How does a protein grip a surface that is oily and charged at once? This site on a lipoate--protein ligase from Pseudomonadota sets phenylalanine rings among acidic and basic side chains. A binder has to cover the rings without stranding polar groups that would otherwise be in water.

The target sequence, possibly one domain of the enzyme: MPEILITEKPPGGKLFRVKLRLEGGRIARLRVEGDFFIHPEEALEAIEAVFLGGPATKRAVGEMLDSAVQSHPAQWFGITPDDLKAAIEKGIQEAGHGE

The starting binder, a 126-residue nanobody: QVQLVESGGGPVEAGGSLRLSCAASGRTFDILFMAWFRQAPGKEREFLSVLHVADGETSIADSVKGRFTMSRDPAKITVYLQMNGLKPEDTAVYYCAAVGGRGSRLRPFTSKNTDWGQGTQVTVSS

Co-folded model of the target and the binder:
């Protein structure tokens, strides 16, 4: 499956990109890059990892992200967890259109 | 590849004010964020504030909100930390950090992308 790229600039936020790969309706890879600051670095790594092998659905993404954010307190600047959630959901929706 | 020089620390009485400066030099064109941290003896390094270089927007940690303000001089890649209402518990070494990027959309704030200054001592007496 090709890599899906979602690029967003939220109102009042910073430019960021989600690189998403789906396999069999599940998230095989997820990376977040962009003009944002998340500290400590381990929090971003944990957030990216929480999705691996998980269902590529809006509900599952919301649950996985909320769990990871709660478990890994971090300073967020430029984007919010909701911004990231919306971008991942958009990537999942685009994969459905590209069938 | 970025050199950071902090200045403006020193002794100050409780309730007083200091303005710290951090001048960046070297390969500064890749800097995405400038940040202030501090480390008190026997404690972990504490995040204080971050500034987005391209637009000057800042965020400040809740622990110092209302007392500390971050700002910059974009012409020189110099950032400032204005510290008001200083308390003995603000005694620490204050560090400037520069967070760079690789290419146009790198992951900021990794150990590979961060340069640190050597720090400036702030000592608040009661």

Residues are numbered sequentially along each chain, not by an antibody scheme. Every structure here is predicted, and every binding outcome is computed from those structures rather than measured. Each variant is built on the current lead, initially the starting nanobody, and compared with it.

Does T58V strengthen predicted binding to the target?

Result: No, it stays about the same. Thr58 in the binder's CDR2 only grazes target Phe77, and valine does likewise. Trading a hydroxyl for a methyl seems to matter little this far out, and the lead is unchanged.

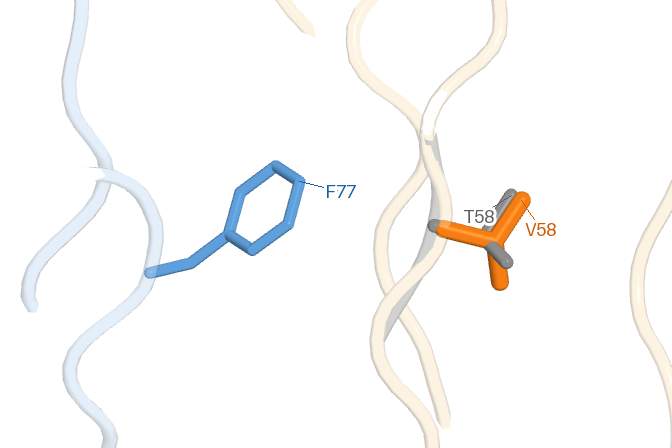
T58V beside target Phe77, with the old side chain gray, the new one orange and target residues blue. In every panel, a dashed line is a polar contact in that particular model; the description keeps to bonds found in a majority of the models.

Would the V50D + T110P variant be preferred over the current lead?

Result: No, the lead is predicted to bind far better, and the variant finds no reliable pose. Binder Val50 in CDR2 rests against target Phe37 and Phe77, while Thr110 in CDR3 brushes target Glu41. Burying a charge against those rings is a likely cost, though the proline could also distort CDR3.

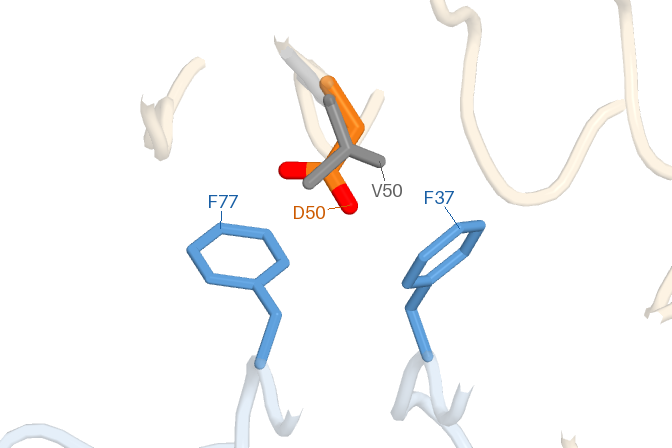
V50D near target Phe37 and Phe77, with the variant laid onto the earlier pose.

Does V50E raise, lower or preserve predicted binding?

Result: It lowers it sharply, again with no dependable pose. This time position 50 changes alone. A carboxylate taken out of water gets little compensation from target Phe37 and Phe77, which probably explains why nonpolar valine suits the spot better.

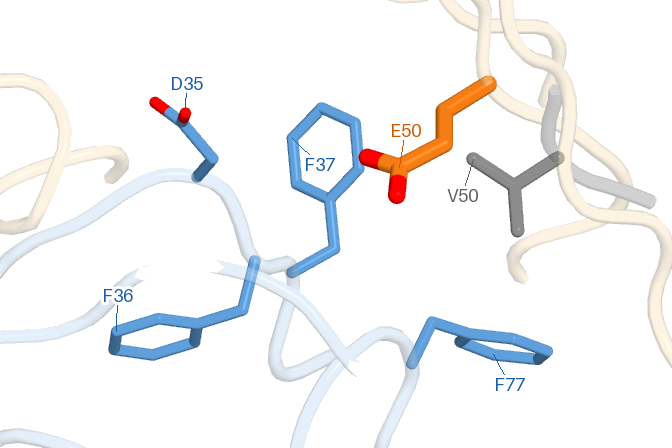
V50E with target Asp35, Phe36, Phe37 and Phe77.

What is the verdict on F33R + T58M: tighter, looser or the same?

Result: Much looser in the prediction, with no convincing placement on the target. Binder Phe33 in CDR1 nestles against target Asp35, Phe36, Phe37 and Phe77, whereas Thr58 is peripheral. Replacing that ring with a flexible, charged chain is the likelier culprit, although methionine's share is unknown.

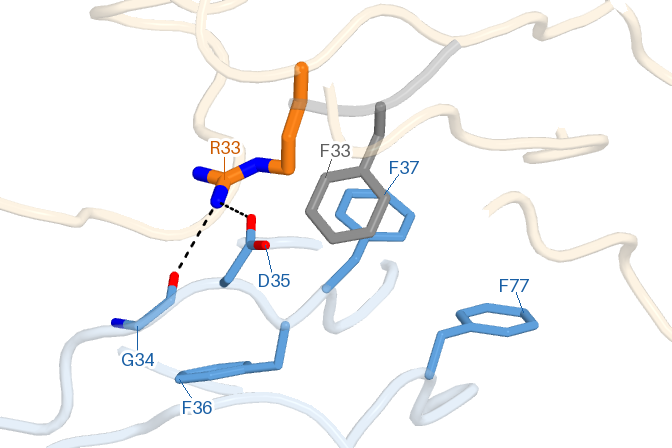
F33R among target Gly34, Asp35, Phe36, Phe37 and Phe77.

Is T110A expected to strengthen binding?

Result: No, predicted binding holds roughly steady. Threonine and alanine at this CDR3 position both skim target Glu41, so the hydroxyl appears dispensable in this design. The lead keeps Thr110.

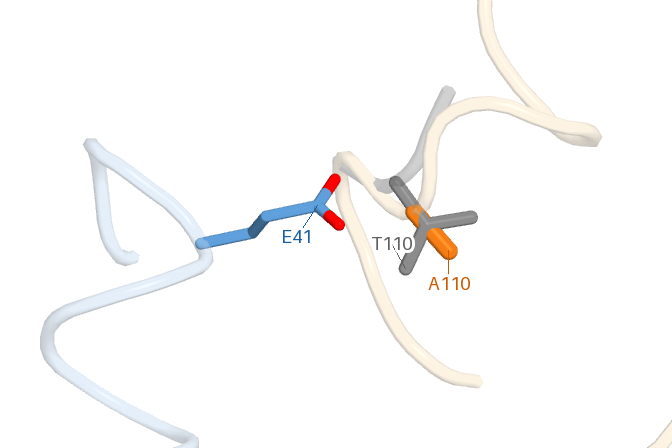
T110A next to target Glu41.

Would R105V + L106H be preferred for engaging the target?

Result: No, neither variant nor lead is predicted to bind better. In CDR3, Val105 gives up arginine's faint contact with target Glu33, while His106 sits more snugly against target Gly34 than leucine does. These small changes may cancel, or neither may matter. The lead stands.

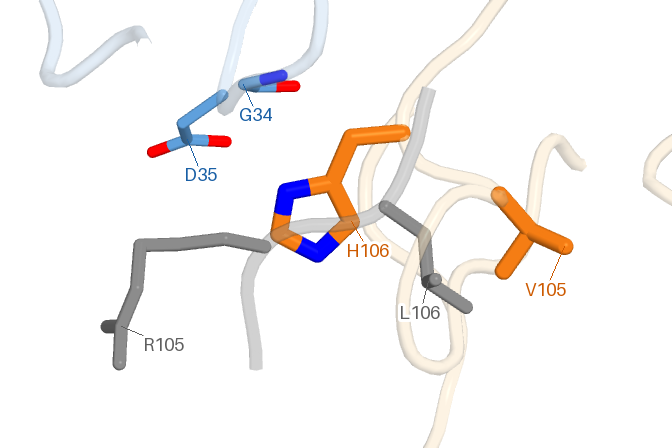
R105V + L106H near target Gly34 and Asp35, with the old binder laid onto the new pose.

Does S59P raise, lower or preserve modelled binding?

Result: It lowers it greatly, leaving no trustworthy pose. Binder Ser59, at the end of CDR2, lies against target Phe77. Proline removes a backbone NH and restricts the chain, so it may disturb the shape that meets this ring.

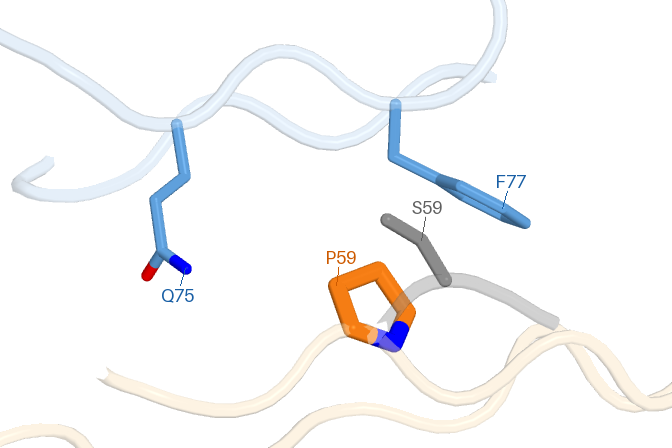
S59P beside target Gln75 and Phe77.

Is L32S + P108L tighter, looser or the same?

Result: About the same, by prediction, so neither substitution is kept. Ser32 in CDR1 loses leucine's light touch on target Asp35. In CDR3, Pro108 brushes target Gly34, Phe36 and Phe37, while Leu108 settles against Phe36 and Leu44. That nonpolar contact looks reasonable but brings the pair no net gain.

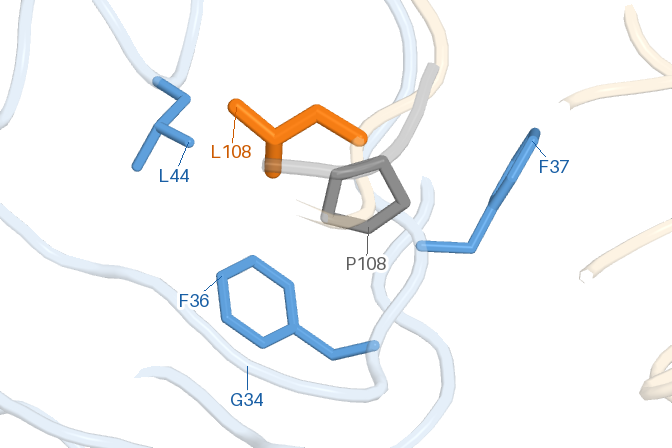
P108L with target Gly34, Phe36, Phe37 and Leu44.

Does D55N strengthen predicted binding?

Result: No, it gets weaker. Binder Asp55 in CDR2 forms a salt bridge with target Lys14, which Asn55 hardly reaches. The two side chains are nearly the same size, pointing to the negative charge as the useful feature.

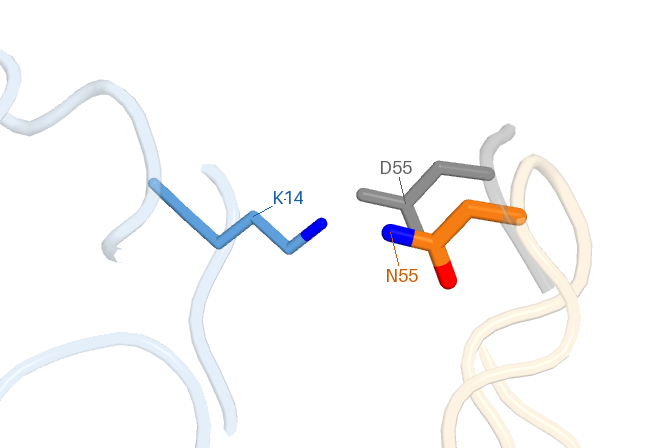
D55N opposite target Lys14.

Would S59Y be preferred over the current lead?

Result: No, the lead is predicted to bind better. Tyrosine keeps serine's contact with target Phe77 and extends to Gln75, while binder Glu57 also comes against Phe77. The added contacts do not explain the decline, and they show that touching more surface is no guarantee of improvement.

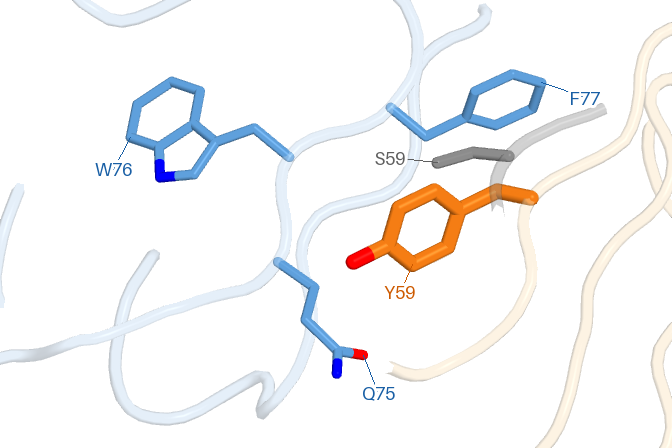
S59Y with target Gln75, Trp76 and Phe77.

Does H52S + L106G raise, lower or preserve predicted binding?

Result: It raises it, and this variant becomes the current lead. His52 in CDR2 contacts target Lys14, Asp35 and Phe77, hydrogen bonding to Asp35. Ser52 stays against Phe77 but hydrogen bonds to Lys14, while binder Glu57 loses its salt bridge to that lysine. In CDR3, Gly106 skims target Glu33 as well as the Gly34 that leucine grazes. Smaller residues may let the loops settle better, but neither substitution can be credited alone.

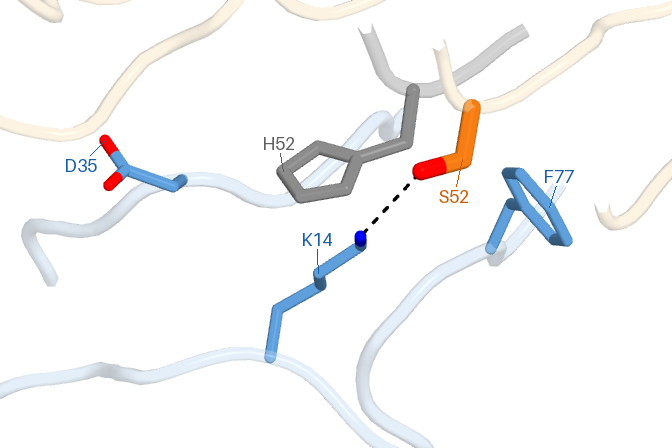
H52S with target Lys14, Asp35 and Phe77.

What is the verdict on S59G + V99L?

Result: Far looser than the new lead, as modelled. Gly59 retains only a trace of serine's contact with target Phe77, and Leu99 in CDR3 loses valine's contact with target Phe37. Binder Arg105 also moves away from the like-charged target Arg31, but any relief is apparently outweighed by poorer coverage of the rings.

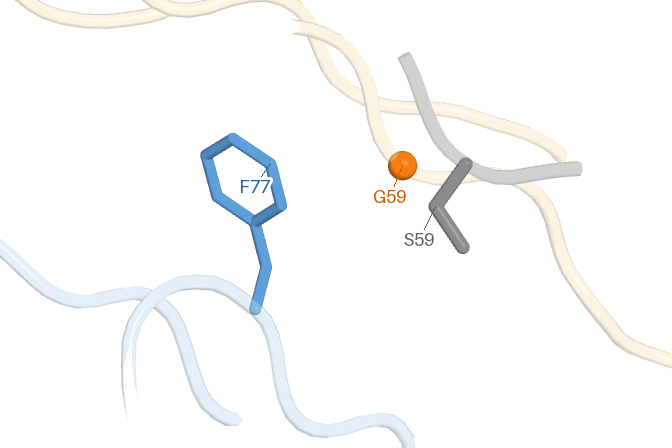
S59G beside target Phe77.

Does F109S strengthen computed binding?

Result: Yes, it does, and Ser109 joins Ser52 and Gly106 in the current lead. In the outgoing lead, Phe109 of CDR3 leans on target Glu41, a charged helix residue. Serine hydrogen bonds to it instead, and binder Thr110 gains contact with target Phe37. A hydroxyl is plausibly a better partner for the carboxylate than a hydrophobic ring.

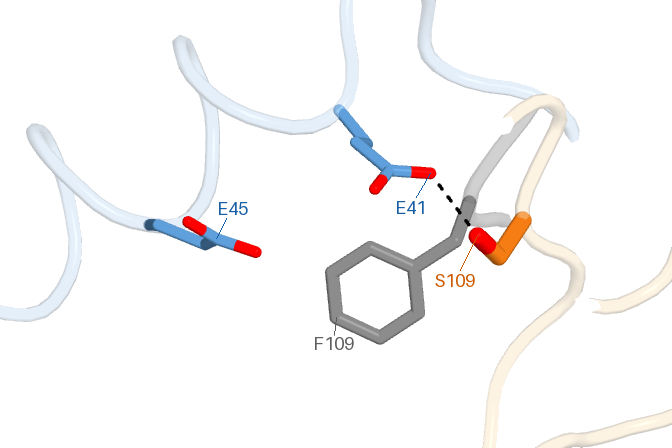
F109S near target Glu41 and Glu45.

Would P108I be preferred over the current lead?

Result: No, the lead is predicted to bind far better. Binder Pro108 now rests on target Phe36, whereas isoleucine meets the charged Asp35 instead. Leucine was tolerated here alongside L32S in the starting design and did reach Phe36, so the trouble may be isoleucine's shape or the changed loop around it.

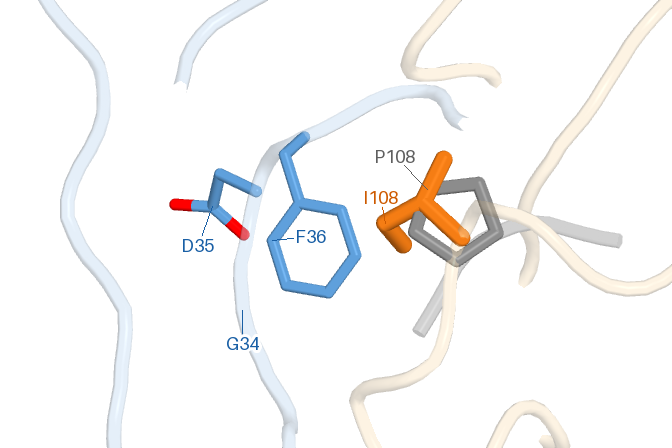
P108I with target Gly34, Asp35 and Phe36.

On this lead, does S59Y raise, lower or preserve predicted binding?

Result: It lowers it sharply. Tyrosine keeps the contact with target Phe77 and adds a hydrogen bond to Gln75, and binder Thr110 gains one to target Glu41. Once more the contacts offer no explanation. Serine has outperformed proline, tyrosine and, in a paired substitution, glycine, suggesting a narrow tolerance for size and backbone shape.

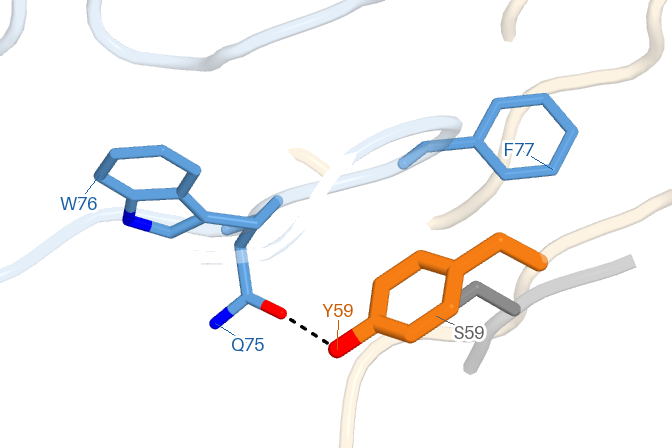
S59Y alongside target Gln75, Trp76 and Phe77.

Is L51D + D55H tighter, looser or the same?

Result: Much looser in the prediction. In CDR2, Asp51 loses leucine's slight contact with target Phe77, and His55 only brushes target Lys14 where aspartate forms a salt bridge. This agrees with D55N, though putting a charge at position 51 may add its own cost.

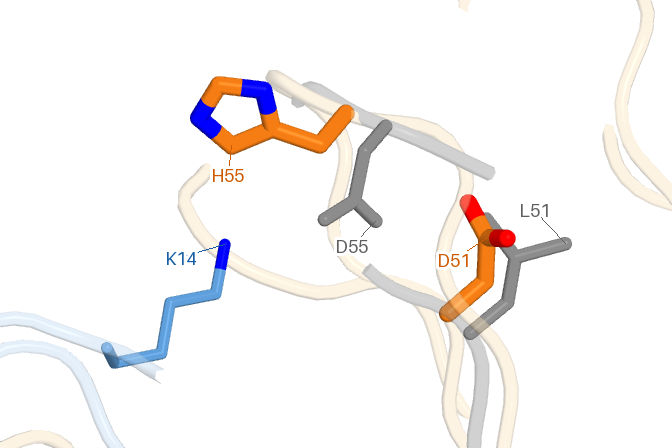
L51D + D55H near target Lys14.

Does R102Q + S111A strengthen predicted binding?

Result: No, it gets much weaker, and the pose shifts. In CDR3, Arg102 lies against target Gly34 and forms a salt bridge with Asp35, while Ser111 hydrogen bonds to target Glu41 through both backbone and side chain. Ala111 scarcely touches Glu41. Gln102 hydrogen bonds to the target backbone at Gly34 and Ile38 and contacts Phe36 and Phe37, and binder Val99 meets that Phe37 too. However, binder Arg105 loses its salt bridges to target Glu45 and Glu48. The new contacts seem unable to replace the lost polar network, whichever substitution is responsible.

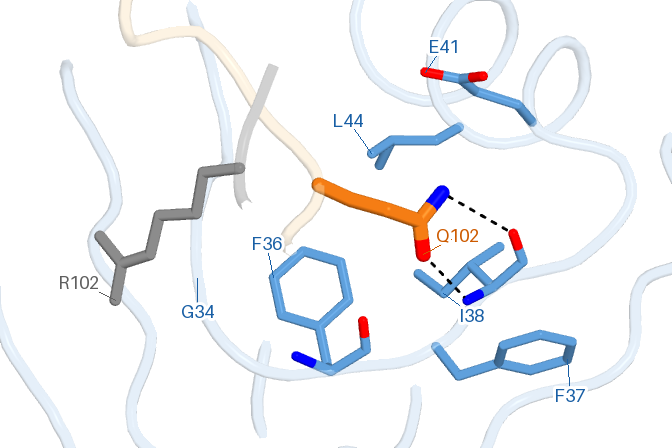
R102Q near target Gly34, Phe36, Phe37, Ile38, Glu41 and Leu44, with the old binder laid onto the new pose.

Would S52T + A54G be preferred for engaging the target?

Result: No, the lead is predicted to bind better. In CDR2, Thr52 loses serine's hydrogen bond to target Lys14 and only grazes Phe77, while Gly54 loses alanine's light touch on Lys14. Binder Thr110 gains a hydrogen bond to target Glu41, apparently not enough to compensate. Threonine's extra methyl may misplace its hydroxyl, or glycine may loosen the loop.

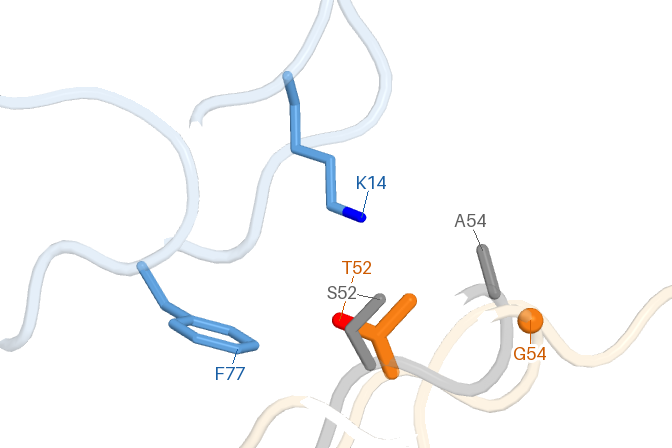
S52T + A54G with target Lys14 and Phe77.

Does R107L raise, lower or preserve modelled binding?

Result: It lowers it greatly. Arg107 in CDR3 lies along target Phe36 and Leu44, hydrogen bonds to the backbone of Val32 and forms a salt bridge with Glu48. Leucine makes no lasting contact. Binder Arg102 also loses its contact with target Gly34, and Arg105 its salt bridge to target Glu45, suggesting that Arg107 anchors the surrounding loop.

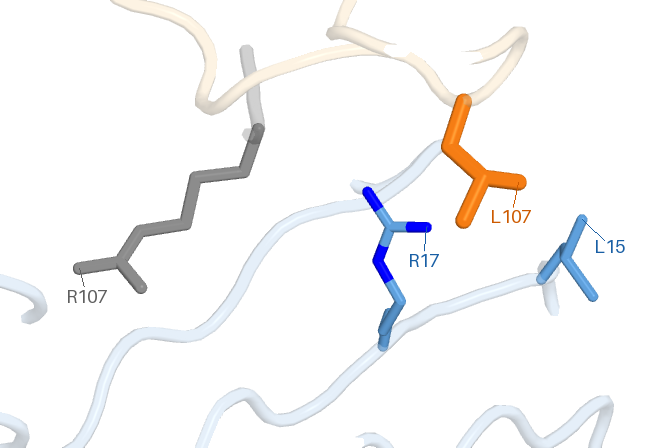
R107L near target Leu15 and Arg17, with the old binder laid onto the new pose.

The best design overall carries H52S + L106G + F109S. It is predicted to bind far better than the starting nanobody, with a confidently modelled interface.

Its sequence: QVQLVESGGGPVEAGGSLRLSCAASGRTFDILFMAWFRQAPGKEREFLSVLSVADGETSIADSVKGRFTMSRDPAKITVYLQMNGLKPEDTAVYYCAAVGGRGSRGRPSTSKNTDWGQGTQVTVSS

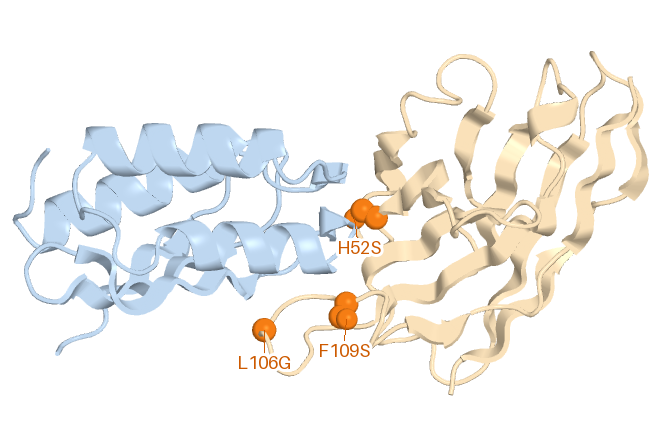
The final complex, with the target pale blue, the binder pale orange and side chains that differ from the start as orange spheres.

So what does this target want? The predictions favor nonpolar cover for its Phe37 and Phe77, supplied by binder Phe33 and Val50, with framework Phe47 also against target Phe37. Beside target Phe77 they favor serine at binder position 59. For target Lys14 they favor a negative charge at binder position 55 and a small hydrogen-bonding side chain at 52.

In CDR3, the predictions favor Pro108 against target Phe36, and Gly106 bonding backbone to backbone with target Gly34. The target's acids suit polar partners from the binder: Ser109 and Ser111 for Glu41, Arg102 for Asp35, Arg105 for Glu45 and Glu48, and Arg107 for Glu48. Of these, only Ser109 and Arg107 are backed by single substitutions.

The predictions argue against putting charges on the aromatic patch, neutralizing binder Asp55 or Arg107, placing proline or bulk at position 59, and using isoleucine at 108. They favor side chains matched to their immediate partners, even when that means a smaller residue.